Student: The target is the dodecin domain-containing protein from Echinostoma caproni.

Target sequence: MSSVPGCRIQWDVTVEGIKSRTDVLIDKARSVYDSIAALTNPSWDEVARKLALFEADYGTERNAIDFTQHVSPDKELRQASCNAARKFSDVEVELE

Starting minibinder: SSEGKKLIKLLKKAYKQIKEILKAKGIKRPTKKEIADAVSEVVKENEDEFREFSNDPEEQREVLMAYFLIKMLLQ

Predicted starting complex, target first:
Amino acid sequence: MSSVPGCRIQWDVTVEGIKSRTDVLIDKARSVYDSIAALTNPSWDEVARKLALFEADYGTERNAIDFTQHVSPDKELRQASCNAARKFSDVEVELE
Amino acid sequence: SSEGKKLIKLLKKAYKQIKEILKAKGIKRPTKKEIADAVSEVVKENEDEFREFSNDPEEQREVLMAYFLIKMLLQ
Repeated sequence: MSSVPGCRIQWDVTVEGIKSRTDVLIDKARSVYDSIAALTNPSWDEVARKLALFEADYGTERNAIDFTQHVSPDKELRQASCNAARKFSDVEVELE
Repeated sequence: SSEGKKLIKLLKKAYKQIKEILKAKGIKRPTKKEIADAVSEVVKENEDEFREFSNDPEEQREVLMAYFLIKMLLQ
């Protein structure tokens, strides 16, 4: 990944960037839920903290990715963001 | 395991219920006490479910309070 200031912003405005961020976020969501589901004797304090921290990060990133479909003048970026929103909805159903 | 999934579902449901209680009372920037009162209401409303994870009502409230505060402050 880029070490240049501003490349993170360029990542955010490309179709490939949207797809990559979406897949990373979905992988993280699955990983967190799988780790909680694998617990045989969960400390519910520890689970609640882990879940709260993850859900806050997930919501922020999901909203940023999802928002592009509503504000970008670029049709391909809007479509990539719309596709991401669909993937997020599907995974949320899968994990609930 | 189903235990982990049940806990996730309970915490998500409880979070929404706290938000709705505060909204119904017109509270936008709740104090610690206002949050604690809403937490107590939600724990009572879901008593059977919380009891599956803790028999201690104080622990139930403390964990839900922590869950809510972390999410509220980071959003």

Tutor: None of these binders has been made or tested, so every structure and binding effect is a prediction.

Student: Should the binder do worse with Lys9 to Arg and Ile70 to Trp?

Tutor: Yes, it is predicted to bind worse, so we keep the starting sequence as the parent. Lys9 only grazes target Glu96, while Ile70, in the binder's third helix, rests against target Arg49, Ala52 and Leu53. The variant has no reliable placement. Tryptophan may be too bulky there, but this step cannot separate the substitutions.

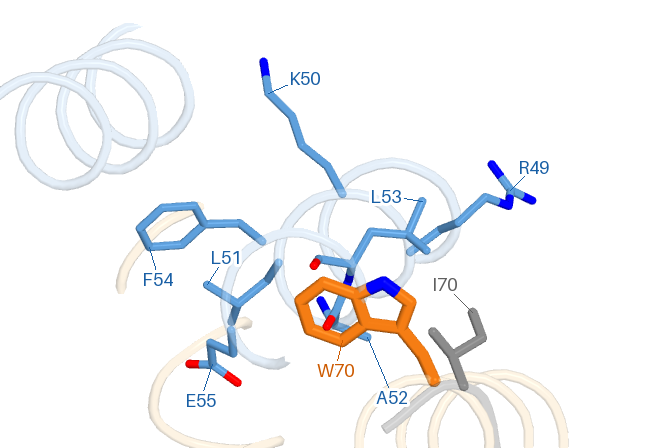
Ile70 to Trp near target Arg49, Ala52 and Leu53, overlaid on the parent's pose, with the old side chain gray, the new one orange and target residues blue. Here and below, any dashes link polar atoms that lie close in one sampled model; the text counts only contacts that most of the models share.

Student: Would Gln75 to Asn be expected to raise or lower binding?

Tutor: Most likely neither, and the parent stays. Both amides touch target Ala56 from the binder's tail, so the shorter one seems to suffice.

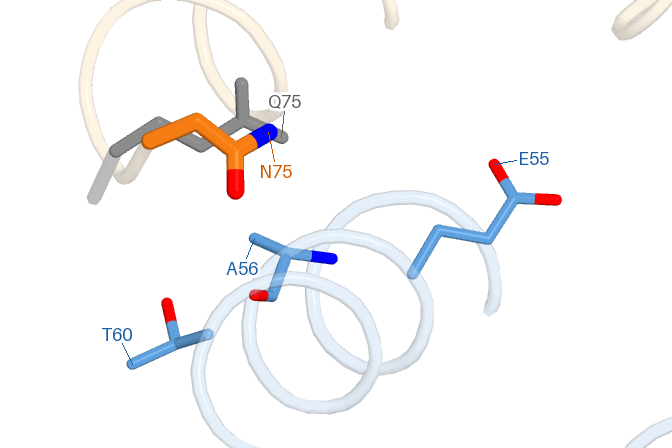
Gln75 to Asn near target Ala56.

Student: True or false: the Phe53 to Asn variant is predicted to bind about as well as the parent sequence?

Tutor: True, so it is not adopted. Phe53, in the second helix, lies against target Trp44, which asparagine hardly reaches. Binder Ser54 and Gln60 also lose that tryptophan, but Leu10 and Leu11 pick it up, perhaps compensating.

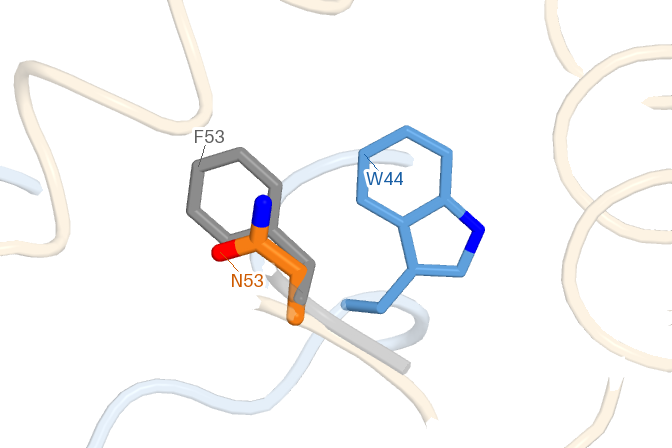
Phe53 to Asn near target Trp44.

Student: Does Leu7 to Phe loosen the binder's modelled hold?

Tutor: No, the predicted hold becomes far firmer, and this is the new parent. Leu7, in the first helix, touches target Trp44 and Val47; phenylalanine keeps both and reaches Ala48. The broad ring probably fills this nonpolar patch better. Binder Glu3 also gains target Trp44 and Ala66 gains Arg49, while Phe50, Ser54 and Gln60 let go of Trp44.

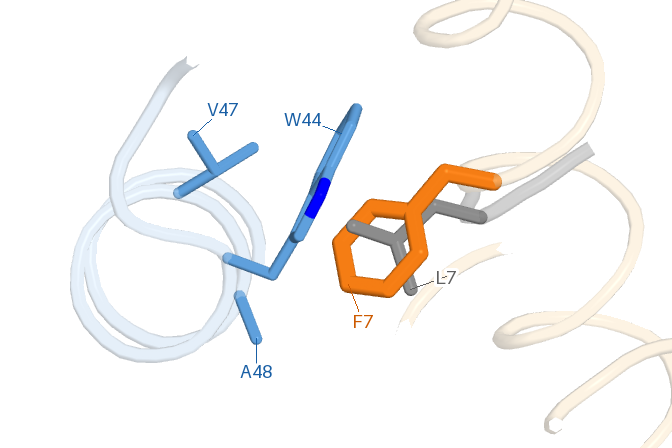
Leu7 to Phe near target Trp44, Val47 and Ala48.

Student: Before I note down Lys9 to Val, is it expected to hurt binding?

Tutor: It is predicted to be essentially neutral, and we keep Lys9. Neither side chain makes lasting contact with the target, so there seems little to lose.

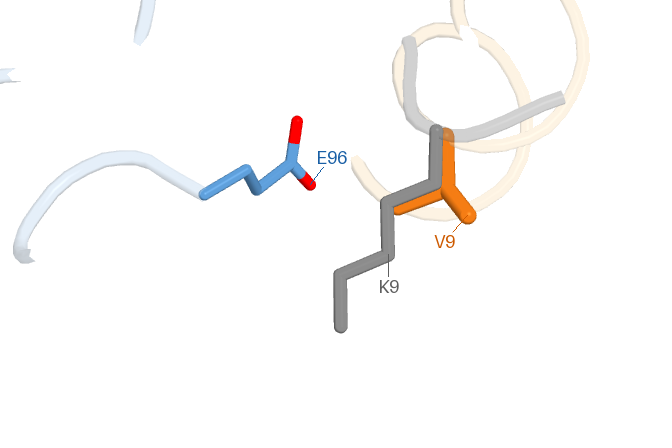
Lys9 to Val near target Glu96.

Student: Suppose we introduce Ile8 to Val. What happens?

Tutor: Little change is predicted, and the parent stands. Valine is one carbon smaller, yet still meets the hydrophobic group of target Tyr33, Ile36 and Leu51.

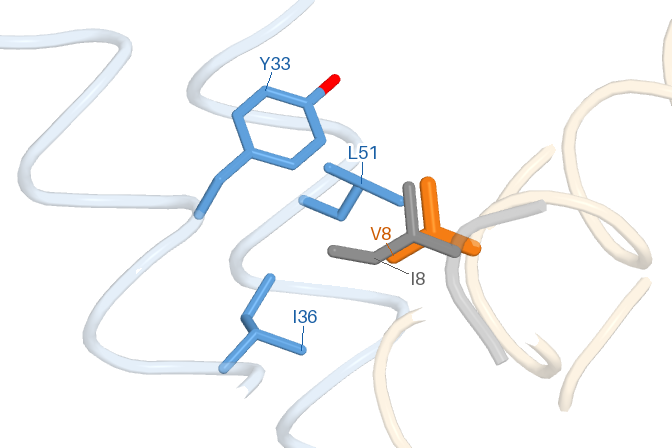
Ile8 to Val near target Tyr33, Ile36 and Leu51.

Student: Is Phe53 to Ile with Tyr67 to Arg expected to bind worse than the parent sequence?

Tutor: Yes, far worse in the prediction, so both are dropped. Phe53 touches target Trp44. Tyr67, in the third helix, covers target Ala48, Leu51 and Ala52 and hydrogen-bonds to Glu55. The variant cannot be placed with confidence. Putting a charge on that largely nonpolar surface is a plausible cause, though Ile53 may contribute.

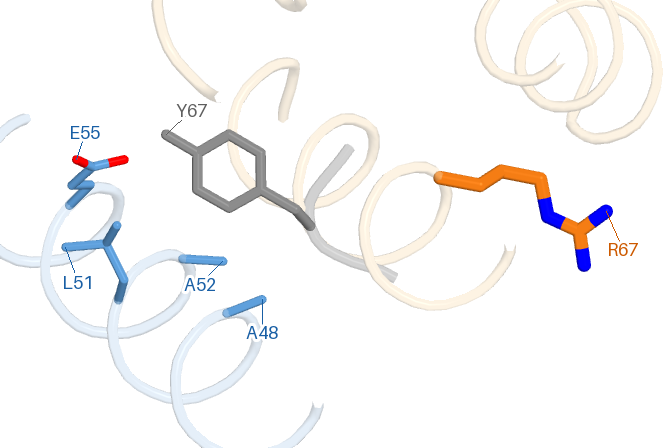
Tyr67 to Arg near target Ala48, Leu51, Ala52 and Glu55, overlaid on the parent's pose.

Student: Which way would Leu74 to Met move predicted binding?

Tutor: Probably neither way, so Leu74 stays. Near the end of the third helix, either hydrophobic side chain rests on target Ala56.

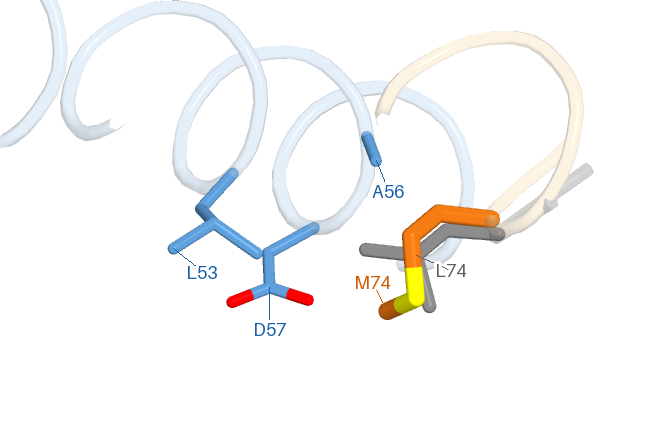
Leu74 to Met near target Ala56.

Student: Here is a claim: Lys5 to Arg with Phe53 to Tyr leaves computed binding about equal. True or false?

Tutor: True, as modelled, and neither is kept. Lys5, in the first helix, only brushes target Ala37; arginine leans on it and forms a salt bridge with Asp34. Tyr53 retains target Trp44, and binder Lys12 gains a salt bridge with target Glu55. Exposed charge pairs often add little because water competes for them, which may apply here.

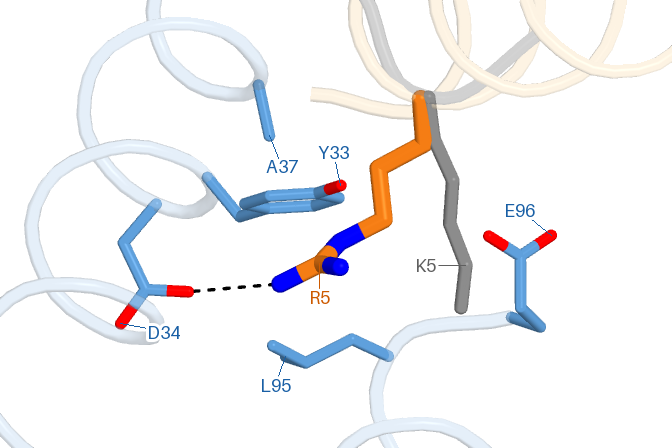
Lys5 to Arg near target Asp34 and Ala37.

Student: Does Phe7 to Ile reduce the modelled hold on the target?

Tutor: Yes, the predicted hold is greatly reduced, and Phe7 stays. Isoleucine keeps target Trp44 and Val47 and adds Pro42, but loses Ala48. Binder Ala66 loses target Arg49, and Glu3 shifts from Trp44 to Pro42. Although binder Leu10 and Leu11 gain Trp44, a compact, branched side chain seems a poor replacement for the ring.

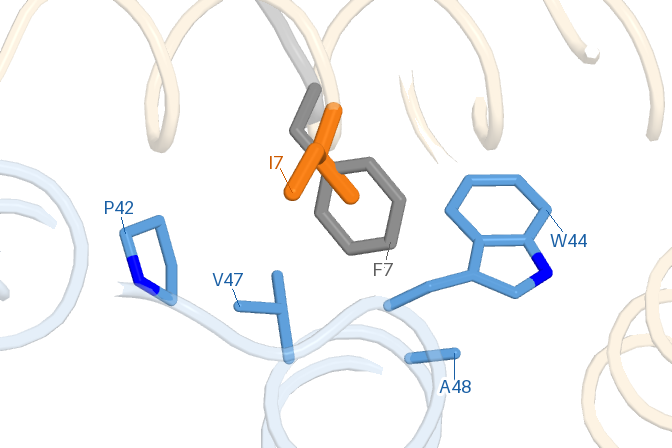
Phe7 to Ile near target Pro42, Trp44, Val47 and Ala48.

Student: Is Phe53 to Arg expected to hurt binding?

Tutor: Yes, predicted binding suffers badly, so it is dropped. Arginine still touches target Trp44; binder Ala66 loses target Arg49, while Lys12 gains its bridge to Glu55. These contacts don't explain so large a fall. Since neutral asparagine is tolerated in an earlier parent, the charge may be the trouble.

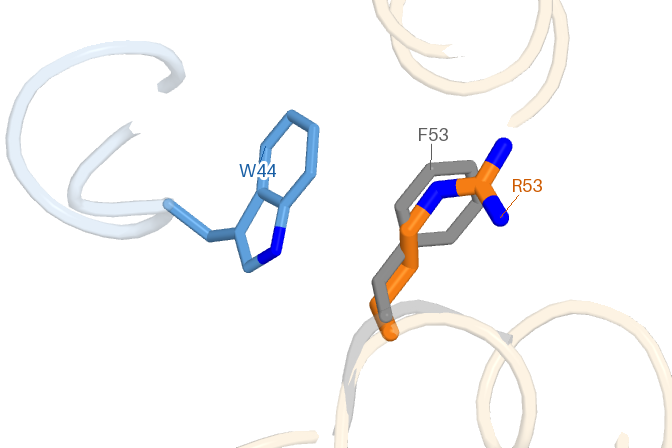
Phe53 to Arg near target Trp44.

Student: What would happen with Leu11 to Arg?

Tutor: Binding is predicted to weaken sharply, and we keep the parent. Leu11, one helical turn from Phe7, sits against target Ala48. With arginine, no dependable complex emerges, perhaps because a long, charged side chain fits poorly against that small nonpolar residue.

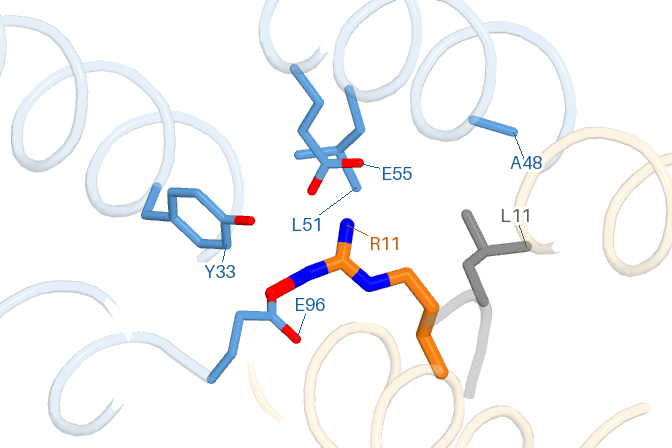
Leu11 to Arg near target Ala48 and Leu51.

Student: Is Lys5 to Met with Lys9 to Arg expected to bind worse than the parent sequence?

Tutor: No, it is predicted to bind better, and both enter the parent. Where Lys5 skims target Ala37, methionine lies against Tyr33, a suitable partner for its nonpolar chain. Arg9 just reaches target Glu96, which Lys9 does not steadily contact. Binder Lys12 trades packing against target Tyr33 for a salt bridge with Glu55. Neither substitution is tried alone, so the credit belongs to the pair.

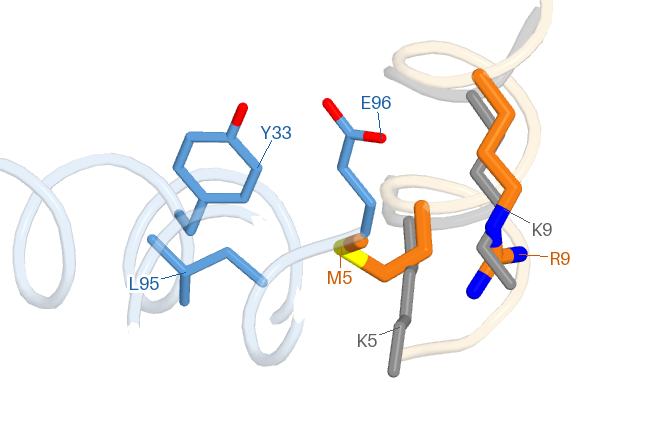
Lys5 to Met and Lys9 to Arg near target Tyr33, Leu95 and Glu96.

Student: Would Leu11 to Lys be predicted to raise or lower binding?

Tutor: It is expected to lower it a great deal, so Leu11 stays. In place of leucine's contact with target Ala48, we again get no trustworthy placement. Lysine and arginine together suggest that this site resists a long, positively charged side chain.

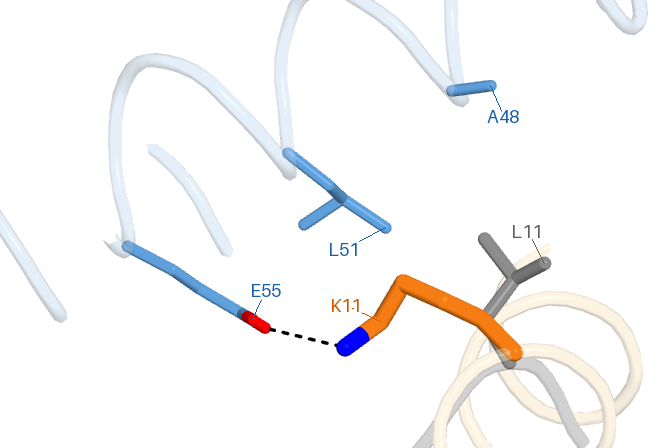
Leu11 to Lys near target Ala48 and Leu51.

Student: True or false: Phe7 to Tyr with Ala66 to Ile is expected to bind about as well as the parent sequence?

Tutor: False; it is predicted to bind far worse and is discarded. Tyrosine keeps target Val47 and hydrogen-bonds to the backbone of Pro42, but leaves Trp44 and Ala48, while binder Leu11, Phe50 and Val63 gain Trp44. Ile66 touches target Arg49 as alanine does, but binder Ile70 loses it. The hydroxyl may pull the ring out of place, or Ile66 may crowd its neighbor; we cannot tell which matters.

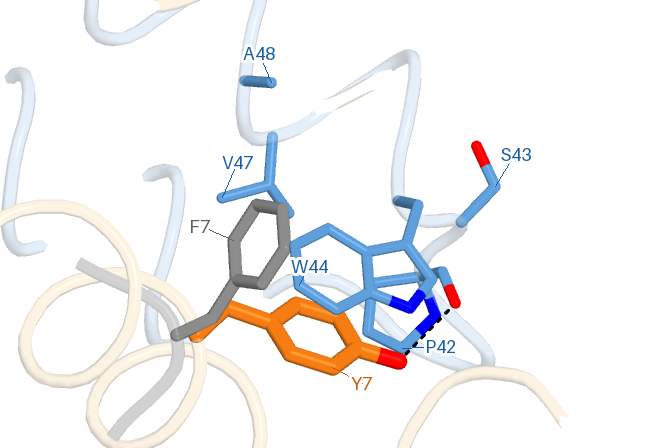
Phe7 to Tyr near target Pro42, Trp44, Val47 and Ala48.

Student: Does Ile8 to Val with Leu74 to Asn weaken the predicted hold?

Tutor: No, the modelled hold is about the same, and the parent is unchanged. Valine again keeps target Tyr33, Ile36 and Leu51. Asparagine nearly loses the contact Leu74 makes with target Ala56, suggesting that this edge contributes little.

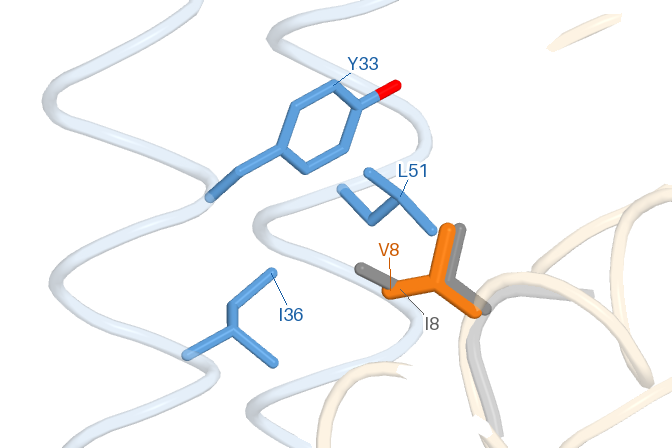
Ile8 to Val near target Tyr33, Ile36 and Leu51.

Student: Is Val63 to Ile expected to cost any binding?

Tutor: No, it is predicted to help, and it joins the parent. Val63, in the third helix, touches target Asp45; isoleucine also reaches Trp44. Its extra carbon probably fills space beside the ring. Binder Ser2 and Met5 also settle against target Ala37.

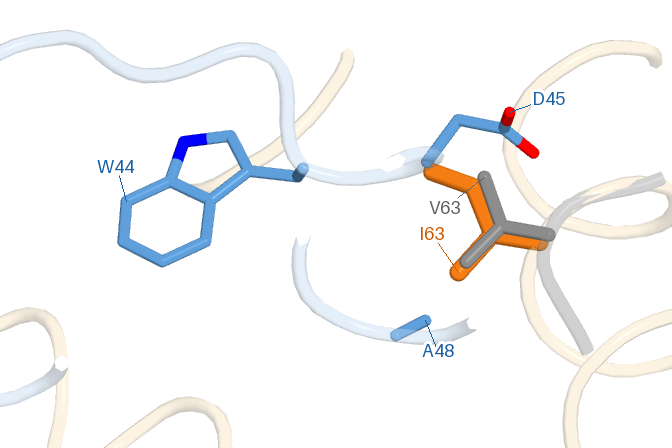
Val63 to Ile near target Trp44 and Asp45.

Student: Suppose we make Glu3 to Tyr. What happens to computed binding?

Tutor: Probably little change, so Glu3 stays. Both residues touch target Trp44 from the start of the first helix, and an aromatic ring there seems to offer nothing extra.

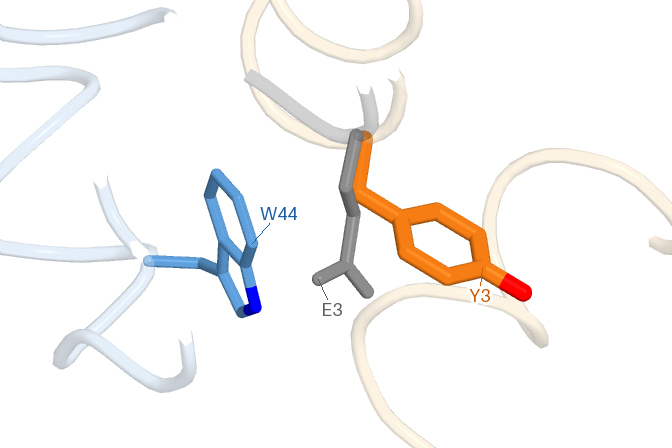
Glu3 to Tyr near target Trp44.

Student: Is Phe7 to Leu expected to bind worse than the parent sequence?

Tutor: Yes, it is predicted to bind worse, and Phe7 remains. Leucine holds target Trp44 and Val47 but gives up Ala48. Every replacement for Phe7 loses that contact, which suggests that the ring's reach matters.

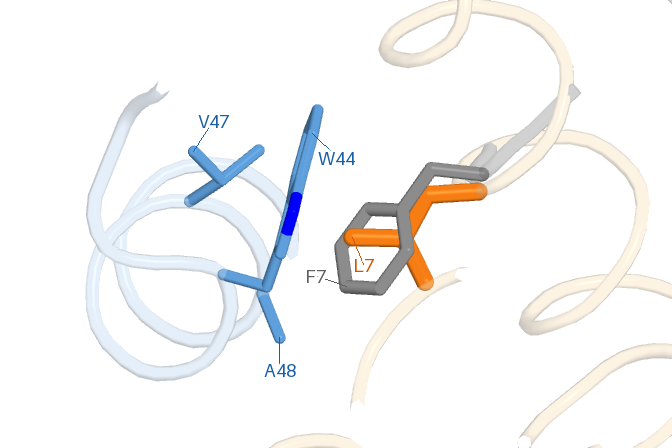
Phe7 to Leu near target Trp44, Val47 and Ala48.

Student: Which design comes out best overall?

Tutor: The one carrying Lys5 to Met, Leu7 to Phe, Lys9 to Arg and Val63 to Ile. It is predicted to bind far better than the start, with a confidently modelled interface.

Final sequence: SSEGMKFIRLLKKAYKQIKEILKAKGIKRPTKKEIADAVSEVVKENEDEFREFSNDPEEQREILMAYFLIKMLLQ

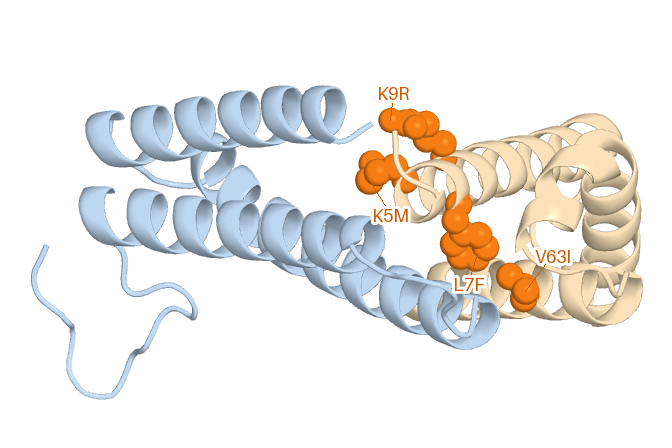
The final complex, with the target pale blue, the binder pale orange and the side chains that differ from the start as orange spheres.

Student: What does this target want from a binder?

Tutor: The predictions favor hydrophobic side chains from the binder's first and third helices, fitted around target Trp44, Val47 and Ala48. The clearest preferences are phenylalanine at binder position 7, leucine at 11 and isoleucine at 63. Isoleucine or valine at 8 covers target Tyr33, Ile36 and Leu51, and Met5 with Arg9 is favored as a pair.

Binder Tyr67 and Ile70 cover the surface around target Ala52 and look worth keeping, though each is changed only alongside another substitution. Binder Lys12, Tyr67 and Lys71 supply polar partners for target Glu55, while positions 3, 74 and 75 tolerate the changes tried.

The predictions argue against leucine or isoleucine at 7, lysine or arginine at 11, and arginine at 53. With less certainty, because they come from paired substitutions, they also disfavor Tyr7, Ile53, Ile66, Arg67 and Trp70.